Substitutions in a minibinder against a winged helix-turn-helix regulator

The binder covered a mostly helical surface of a winged helix-turn-helix transcriptional regulator from the PVC group of bacteria. Segments near both ends of the target chain, together with a short loop, formed this surface, which mixed nonpolar side chains and cysteines with acidic residues.

Target sequence: MSVIQVYKCLCDEQRLRILNLLQEGPLCVCHLMEILEADQVKISKQLRYMKQLGMVESERCAQWMIYRLADGGNPLLVENLKCLQDCAGESLAFAADLRKRREVTARGRLDETLCKSVPEIRAEA

Starting sequence of the 64-residue minibinder: SGALMRRLRRLERELERLAIQILDAILAGDKERHRALFRAVMKVLKKIRLTEEAIEKARRRAAQ

Modelled complex:
Amino acid sequence: MSVIQVYKCLCDEQRLRILNLLQEGPLCVCHLMEILEADQVKISKQLRYMKQLGMVESERCAQWMIYRLADGGNPLLVENLKCLQDCAGESLAFAADLRKRREVTARGRLDETLCKSVPEIRAEA
Amino acid sequence: SGALMRRLRRLERELERLAIQILDAILAGDKERHRALFRAVMKVLKKIRLTEEAIEKARRRAAQ
Repeated sequence: MSVIQVYKCLCDEQRLRILNLLQEGPLCVCHLMEILEADQVKISKQLRYMKQLGMVESERCAQWMIYRLADGGNPLLVENLKCLQDCAGESLAFAADLRKRREVTARGRLDETLCKSVPEIRAEA
Repeated sequence: SGALMRRLRRLERELERLAIQILDAILAGDKERHRALFRAVMKVLKKIRLTEEAIEKARRRAAQ
């Protein structure tokens, strides 16, 4: 992953919000849709782009797709994620995202029971 | 909304200038400068979002 590709990914507010949310652990597509108030098409496009760049990884858990930050030390990604972590607390929008994450994930773990509590994802899977 | 489009272009140029400086800071290993520039990028991205929302709102009014 080149320096230019990392930069292009990071210069988009929705992608930064996704990265910020995933720093606290994996999320399914339904969580991201609810937290970001975005439809599945928009979220899937962003996740596909970020996956192609090696910024996120996906895993199937039962009928759901789970996304997490890529495991593998691209030094450029690591340095920029540290900056994001330091700066996100100063943004009302990014702070609200993390609050909504806590609310959404408090309904359960990322397992079959949790996924059943978000019907929109089941219809898609 | 010519003024809004000009503002959006100015903000996008500012984002490009910040990006070049981030690359320089990374290559220099200047972590404090990198962090400060990243914060500036986040501020410009917010201004871009607000400008895009204003453009969309103006387009809806013109279509009524």

Every structure and effect described here was computed, with outcomes resting on a model's rating of the predicted interface rather than on measurement. Each candidate was made from, and compared with, the parent sequence, meaning the best design up to that point. All substitutions were in the binder.

Candidate 1. L15->A shortened a leucine in the binder's first helix that lay against the target's loop residue C11. The substitution was computed to be strongly unfavorable. No bound arrangement could be predicted with confidence. Alanine probably fell short of the cysteine, and it may also have left a gap in the binder's own packing.

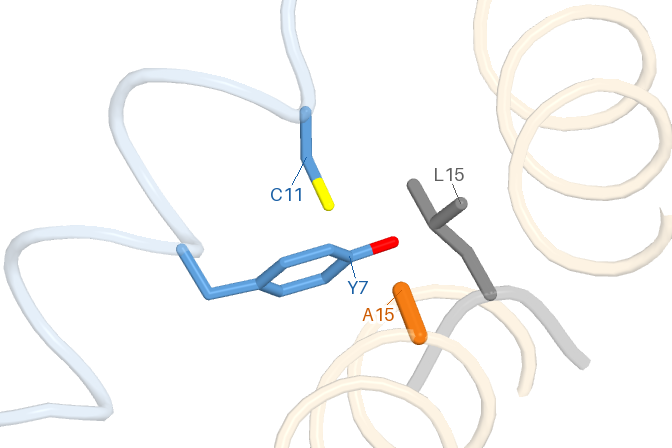
L15->A beside target Y7 and C11, with the old side chain in gray, the new one in orange and target residues in blue. Only one of the repeated predictions is pictured each time, with dashes for its possible hydrogen bonds; the description keeps to bonds found in a majority of the models.

Candidate 2. R39->D reversed the charge of a second-helix arginine that formed a salt bridge with target E90. This was computed to be unfavorable by a wide margin, and the binder's placement became uncertain. The likely cause was the exchange of an attractive pair for two carboxylates that would repel each other.

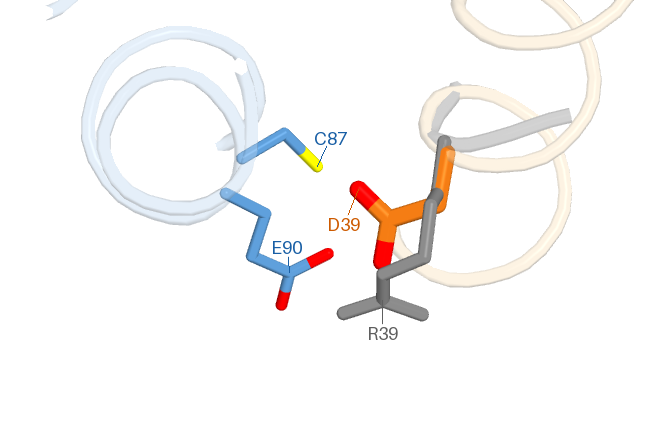
R39->D near target C87 and E90, with the variant laid onto the pose of the parent sequence.

Candidate 3. F38->L/M42->Q altered neighboring turns of the second helix. Binder F38 had nestled among target L16, N80, C83, L84 and C87, while M42 met target C87 and F94. The pair was computed to be highly unfavorable and gave no dependable model of the complex. Removing the ring and introducing a polar amide plausibly left this largely nonpolar patch poorly covered, though the two effects could not be separated.

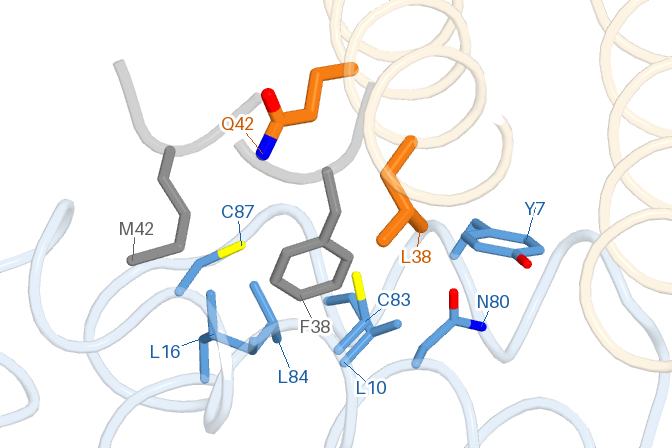
F38->L/M42->Q with target residues including L16, N80, C83, L84 and C87.

Candidate 4. V41->I added a carbon to a second-helix valine that only grazed target C11. The change was computed to be roughly neutral and was not kept. Isoleucine made fuller contact with C11, and binder R39 and M42 reached target C87 and L84, respectively. However, binder H34 lost its packing against target N80, as did F38 against target C87, so gains and losses may have canceled.

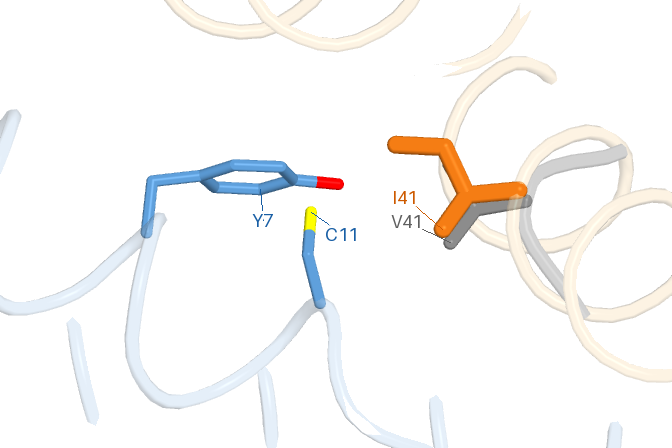
V41->I next to target Y7 and C11.

Candidate 5. L45->R placed a long, positive side chain in the second helix, where leucine had rested on target C11, D12 and E13. The computed effect was strongly unfavorable, with no reliable docking of the binder. Although D12 and E13 were acidic, the result suggested that this spot needed compact nonpolar packing more than an opposite charge.

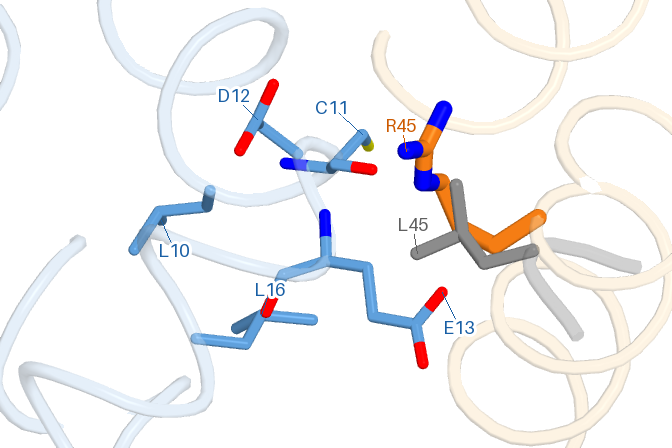
L45->R with target L10, C11, D12, E13 and L16.

Candidate 6. K31->T/L45->P changed two second-helix residues, a lysine in glancing contact with target E79 and the leucine covering target C11, D12 and E13. Together they were computed to be very unfavorable, and the predicted complex was too uncertain to interpret. Proline was the likelier cause, since it lacks the backbone hydrogen-bond donor that a helix needs, but the threonine was never tested alone.

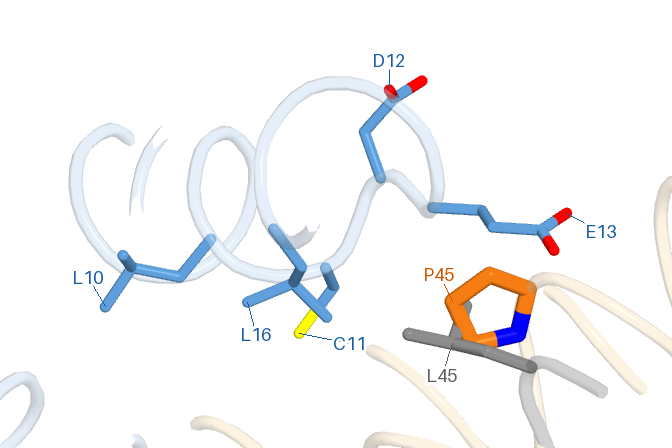
L45->P beside the target stretch from L10 to E13, along with L16.

Candidate 7. H34->Y/R39->K exchanged two second-helix residues for chemical relatives. Binder H34 had touched target E79, N80 and C83 and hydrogen-bonded to N80, while R39 paired with target E90. The candidate was computed to be unfavorable, and its position on the target was unresolved. Tyrosine may have been too long to preserve the hydrogen bond, or lysine may have matched E90 less well than arginine's broad guanidinium group.

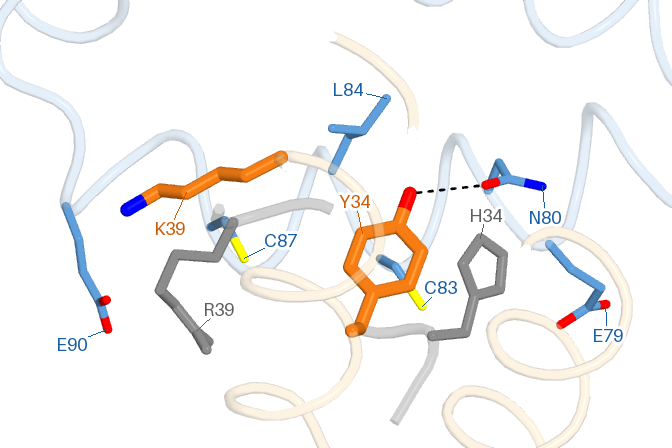
H34->Y/R39->K among target residues including E79, N80, C83 and E90.

Candidate 8. L45->N put a small, neutral amide in place of the leucine against target C11, D12 and E13. It was computed to be unfavorable, and no trustworthy binding geometry emerged. As with arginine, lost nonpolar contact was a reasonable explanation, perhaps compounded by asparagine's low preference for helices.

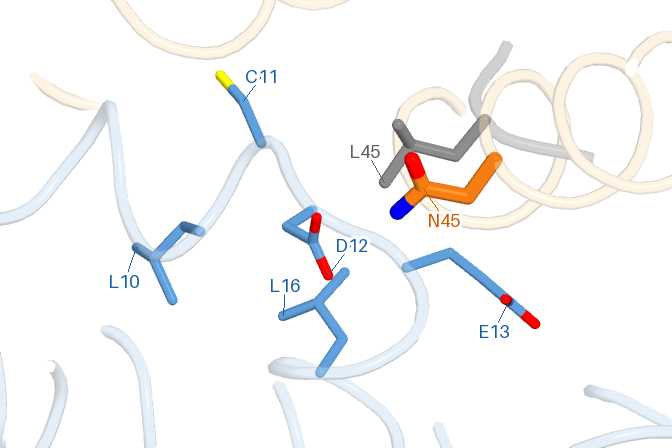
L45->N with target C11, D12 and E13, as well as L10 and L16.

Candidate 9. A19->T/I20->Y modified adjacent first-helix positions. The alanine had sat against target Y7, and the isoleucine had no consistent partner on the target. This combination was computed to be favorable and became the parent sequence. T19 kept the contact with target Y7, Y20 found no regular partner, and binder L45 gained contact with target L16. A small shift in seating may have helped, but the contacts did not clearly explain the gain or assign it to either substitution.

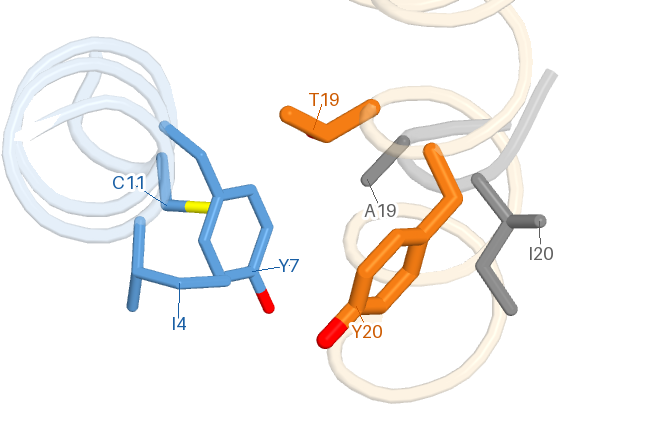
A19->T/I20->Y near target I4, Y7 and C11.

Candidate 10. H34->W introduced a double ring where histidine had fitted against target E79, N80 and C83 and hydrogen-bonded to N80. Tryptophan was computed to be highly unfavorable, leaving the binder without a well-defined position. Taken with the tyrosine in candidate 7, this suggested a site suited to a small polar ring, with little room for larger ones.

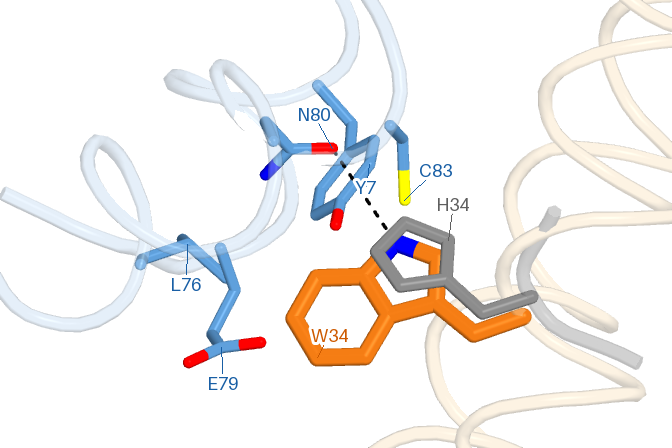
H34->W with target Y7, L76, E79, N80 and C83.

Candidate 11. L23->A/K46->E trimmed a first-helix leucine that contacted target V3 and reversed the charge of a second-helix lysine that brushed target E13. The computed result was favorable, and both substitutions were carried forward. A23 only skimmed target V3 and I4, and E46 stayed at the fringe of target E13. Binder M42 gained contact with target L84, while L45 lost target L16. Less bulk at position 23 may have let the helices settle differently, or glutamate may have stabilized the binder's positively charged second helix. Neither change was isolated.

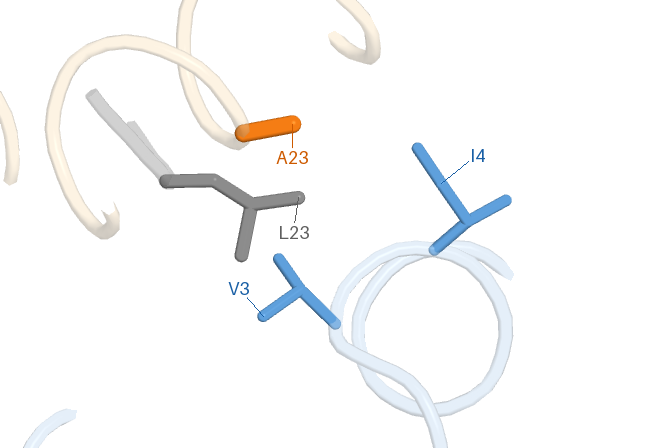
L23->A beside target V3 and I4.

Candidate 12. L15->M/L45->E replaced the first-helix leucine touching target C11 and the second-helix leucine spanning target C11, D12 and E13. The two were computed to be strongly unfavorable, and the prediction offered no credible complex. A carboxylate beside the acidic D12 and E13 probably added repulsion to the loss of nonpolar packing. The methionine's own effect remained unknown.

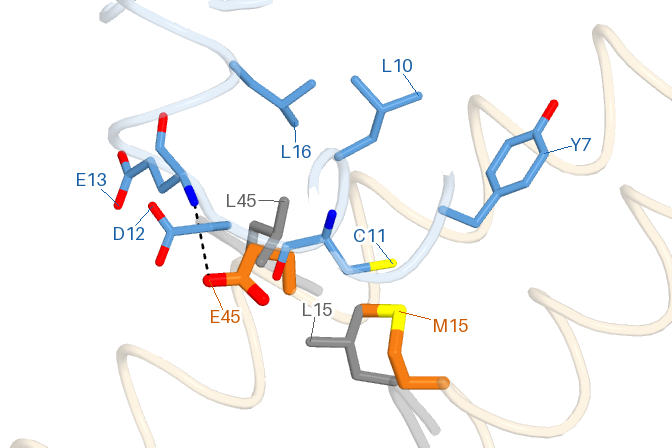
L15->M/L45->E with target residues including Y7, C11, D12 and E13.

Candidate 13. E46->I set a branched hydrocarbon in place of the second-helix glutamate that lightly touched target E13. The effect was computed to be very unfavorable. Isoleucine made no persistent contact with the target, and so small a change in contacts did not explain so large a penalty. A polar side chain here may have mattered to the binder's own structure.

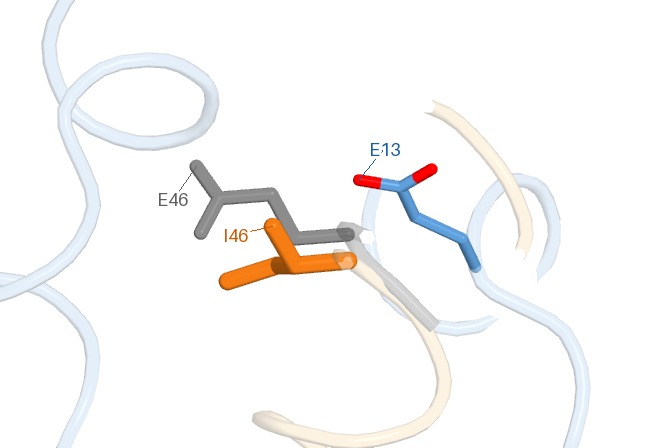
E46->I near target E13.

Candidate 14. I26->F brought an aromatic ring to a first-helix position where isoleucine had met target L76. Computed to be strongly favorable, this candidate became the parent sequence. F26 retained target L76 and extended to V3, Y7, P75 and E79. Binder T19 added contacts with target K8 and C11, and A23 closed on target I4, although H34 lost target C83. The broad ring apparently filled a space between the target's N-terminal helix and the helix bearing L76, and may have seated the binder's first helix more closely.

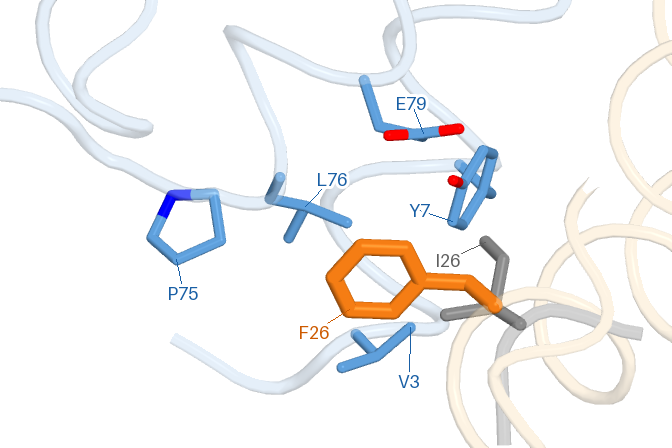
I26->F among target V3, Y7, P75, L76 and E79.

Candidate 15. F26->V/E46->Y replaced the ring lying against target V3, Y7, P75, L76 and E79, along with the glutamate at the edge of target E13. The pair was computed to be unfavorable. V26 reached only target V3 and Y7, and Y46 scarcely met target E13. Binder A23 lost target Y7 and F38 lost target C87, while H34 regained target C83. Valine's failure to span the two target helices was a likely cause, although tyrosine could have contributed.

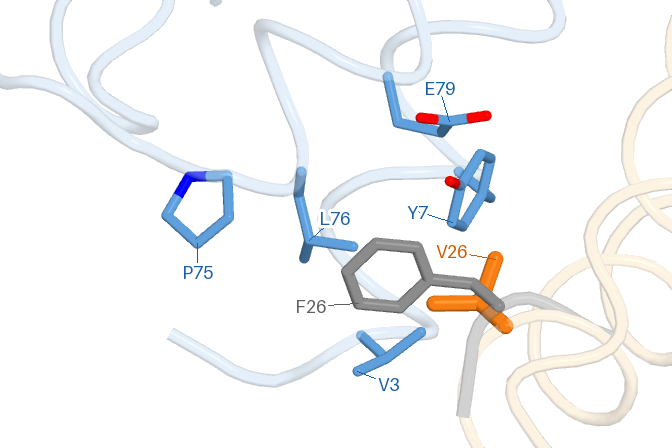
F26->V with target V3, Y7, P75, L76 and E79.

Candidate 16. F38->K put a flexible, charged chain where the second-helix ring had contacted target L16, N80, C83, L84 and C87. Lysine was computed to be unfavorable by a large margin. It kept only target C83. Elsewhere, binder F26 lost target P75, and K31 lost both its packing and its salt bridge with target E79. Lysine probably could neither fill the ring's space nor tolerate burial there, with effects that spread along the interface.

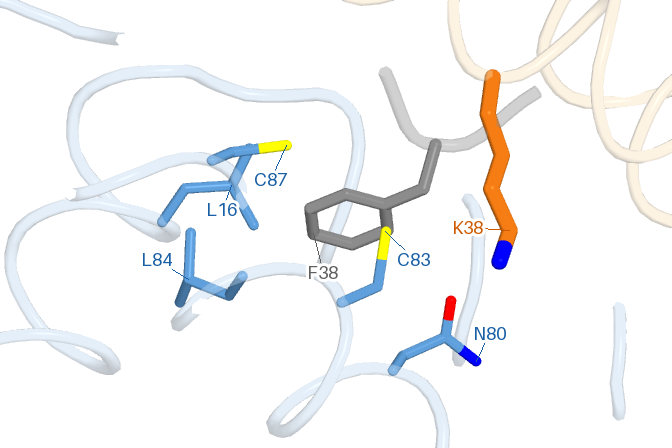
F38->K beside target L16, N80, C83, L84 and C87.

The best design overall was candidate 14, which carried A19->T/I20->Y/L23->A/I26->F/K46->E. It was computed to be far more favorable than the starting design, and its interface was predicted with confidence.

Final sequence: SGALMRRLRRLERELERLTYQIADAFLAGDKERHRALFRAVMKVLEKIRLTEEAIEKARRRAAQ

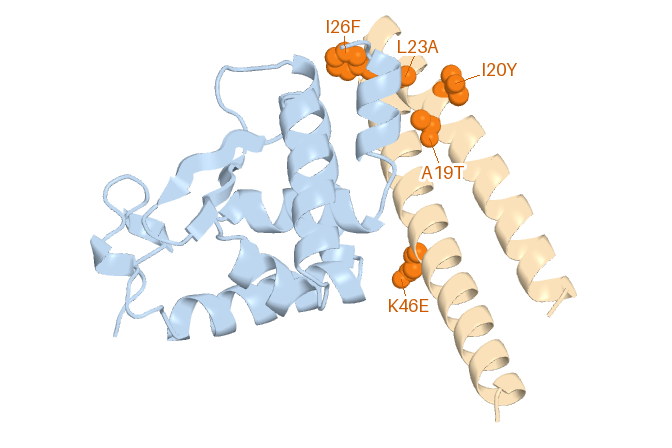
The whole final complex, with the target in pale blue, the binder in pale orange and side chains that differ from the start as orange spheres.

On the binder's first helix, the predictions favored phenylalanine at position 26, bridging target V3 and Y7 to P75, L76 and E79. This was the only gain traced to a single substitution. The small side chains T19 and A23 lay along the target's N-terminal helix, and Y20 touched target I4 in the final model, although each arrived as part of a pair. Leucine was preferred to alanine at position 15.

On the second helix, the predictions favored nonpolar packing flanked by polar contacts. Binder F38 and M42 covered the patch around target L84 and C87, and L45 lay over target C11, D12 and E13. Histidine at position 34 hydrogen-bonded to target Y7 and N80, while binder K31, R39 and R49 formed salt bridges with target E79, E90 and E13, respectively. The predictions argued against a charge in place of F38, an acid at 39, polar or charged residues at 45, a bulky ring at 34 and isoleucine at 46. Proline at 45 and glutamine at 42 were also suspect, though each was tested only alongside another substitution.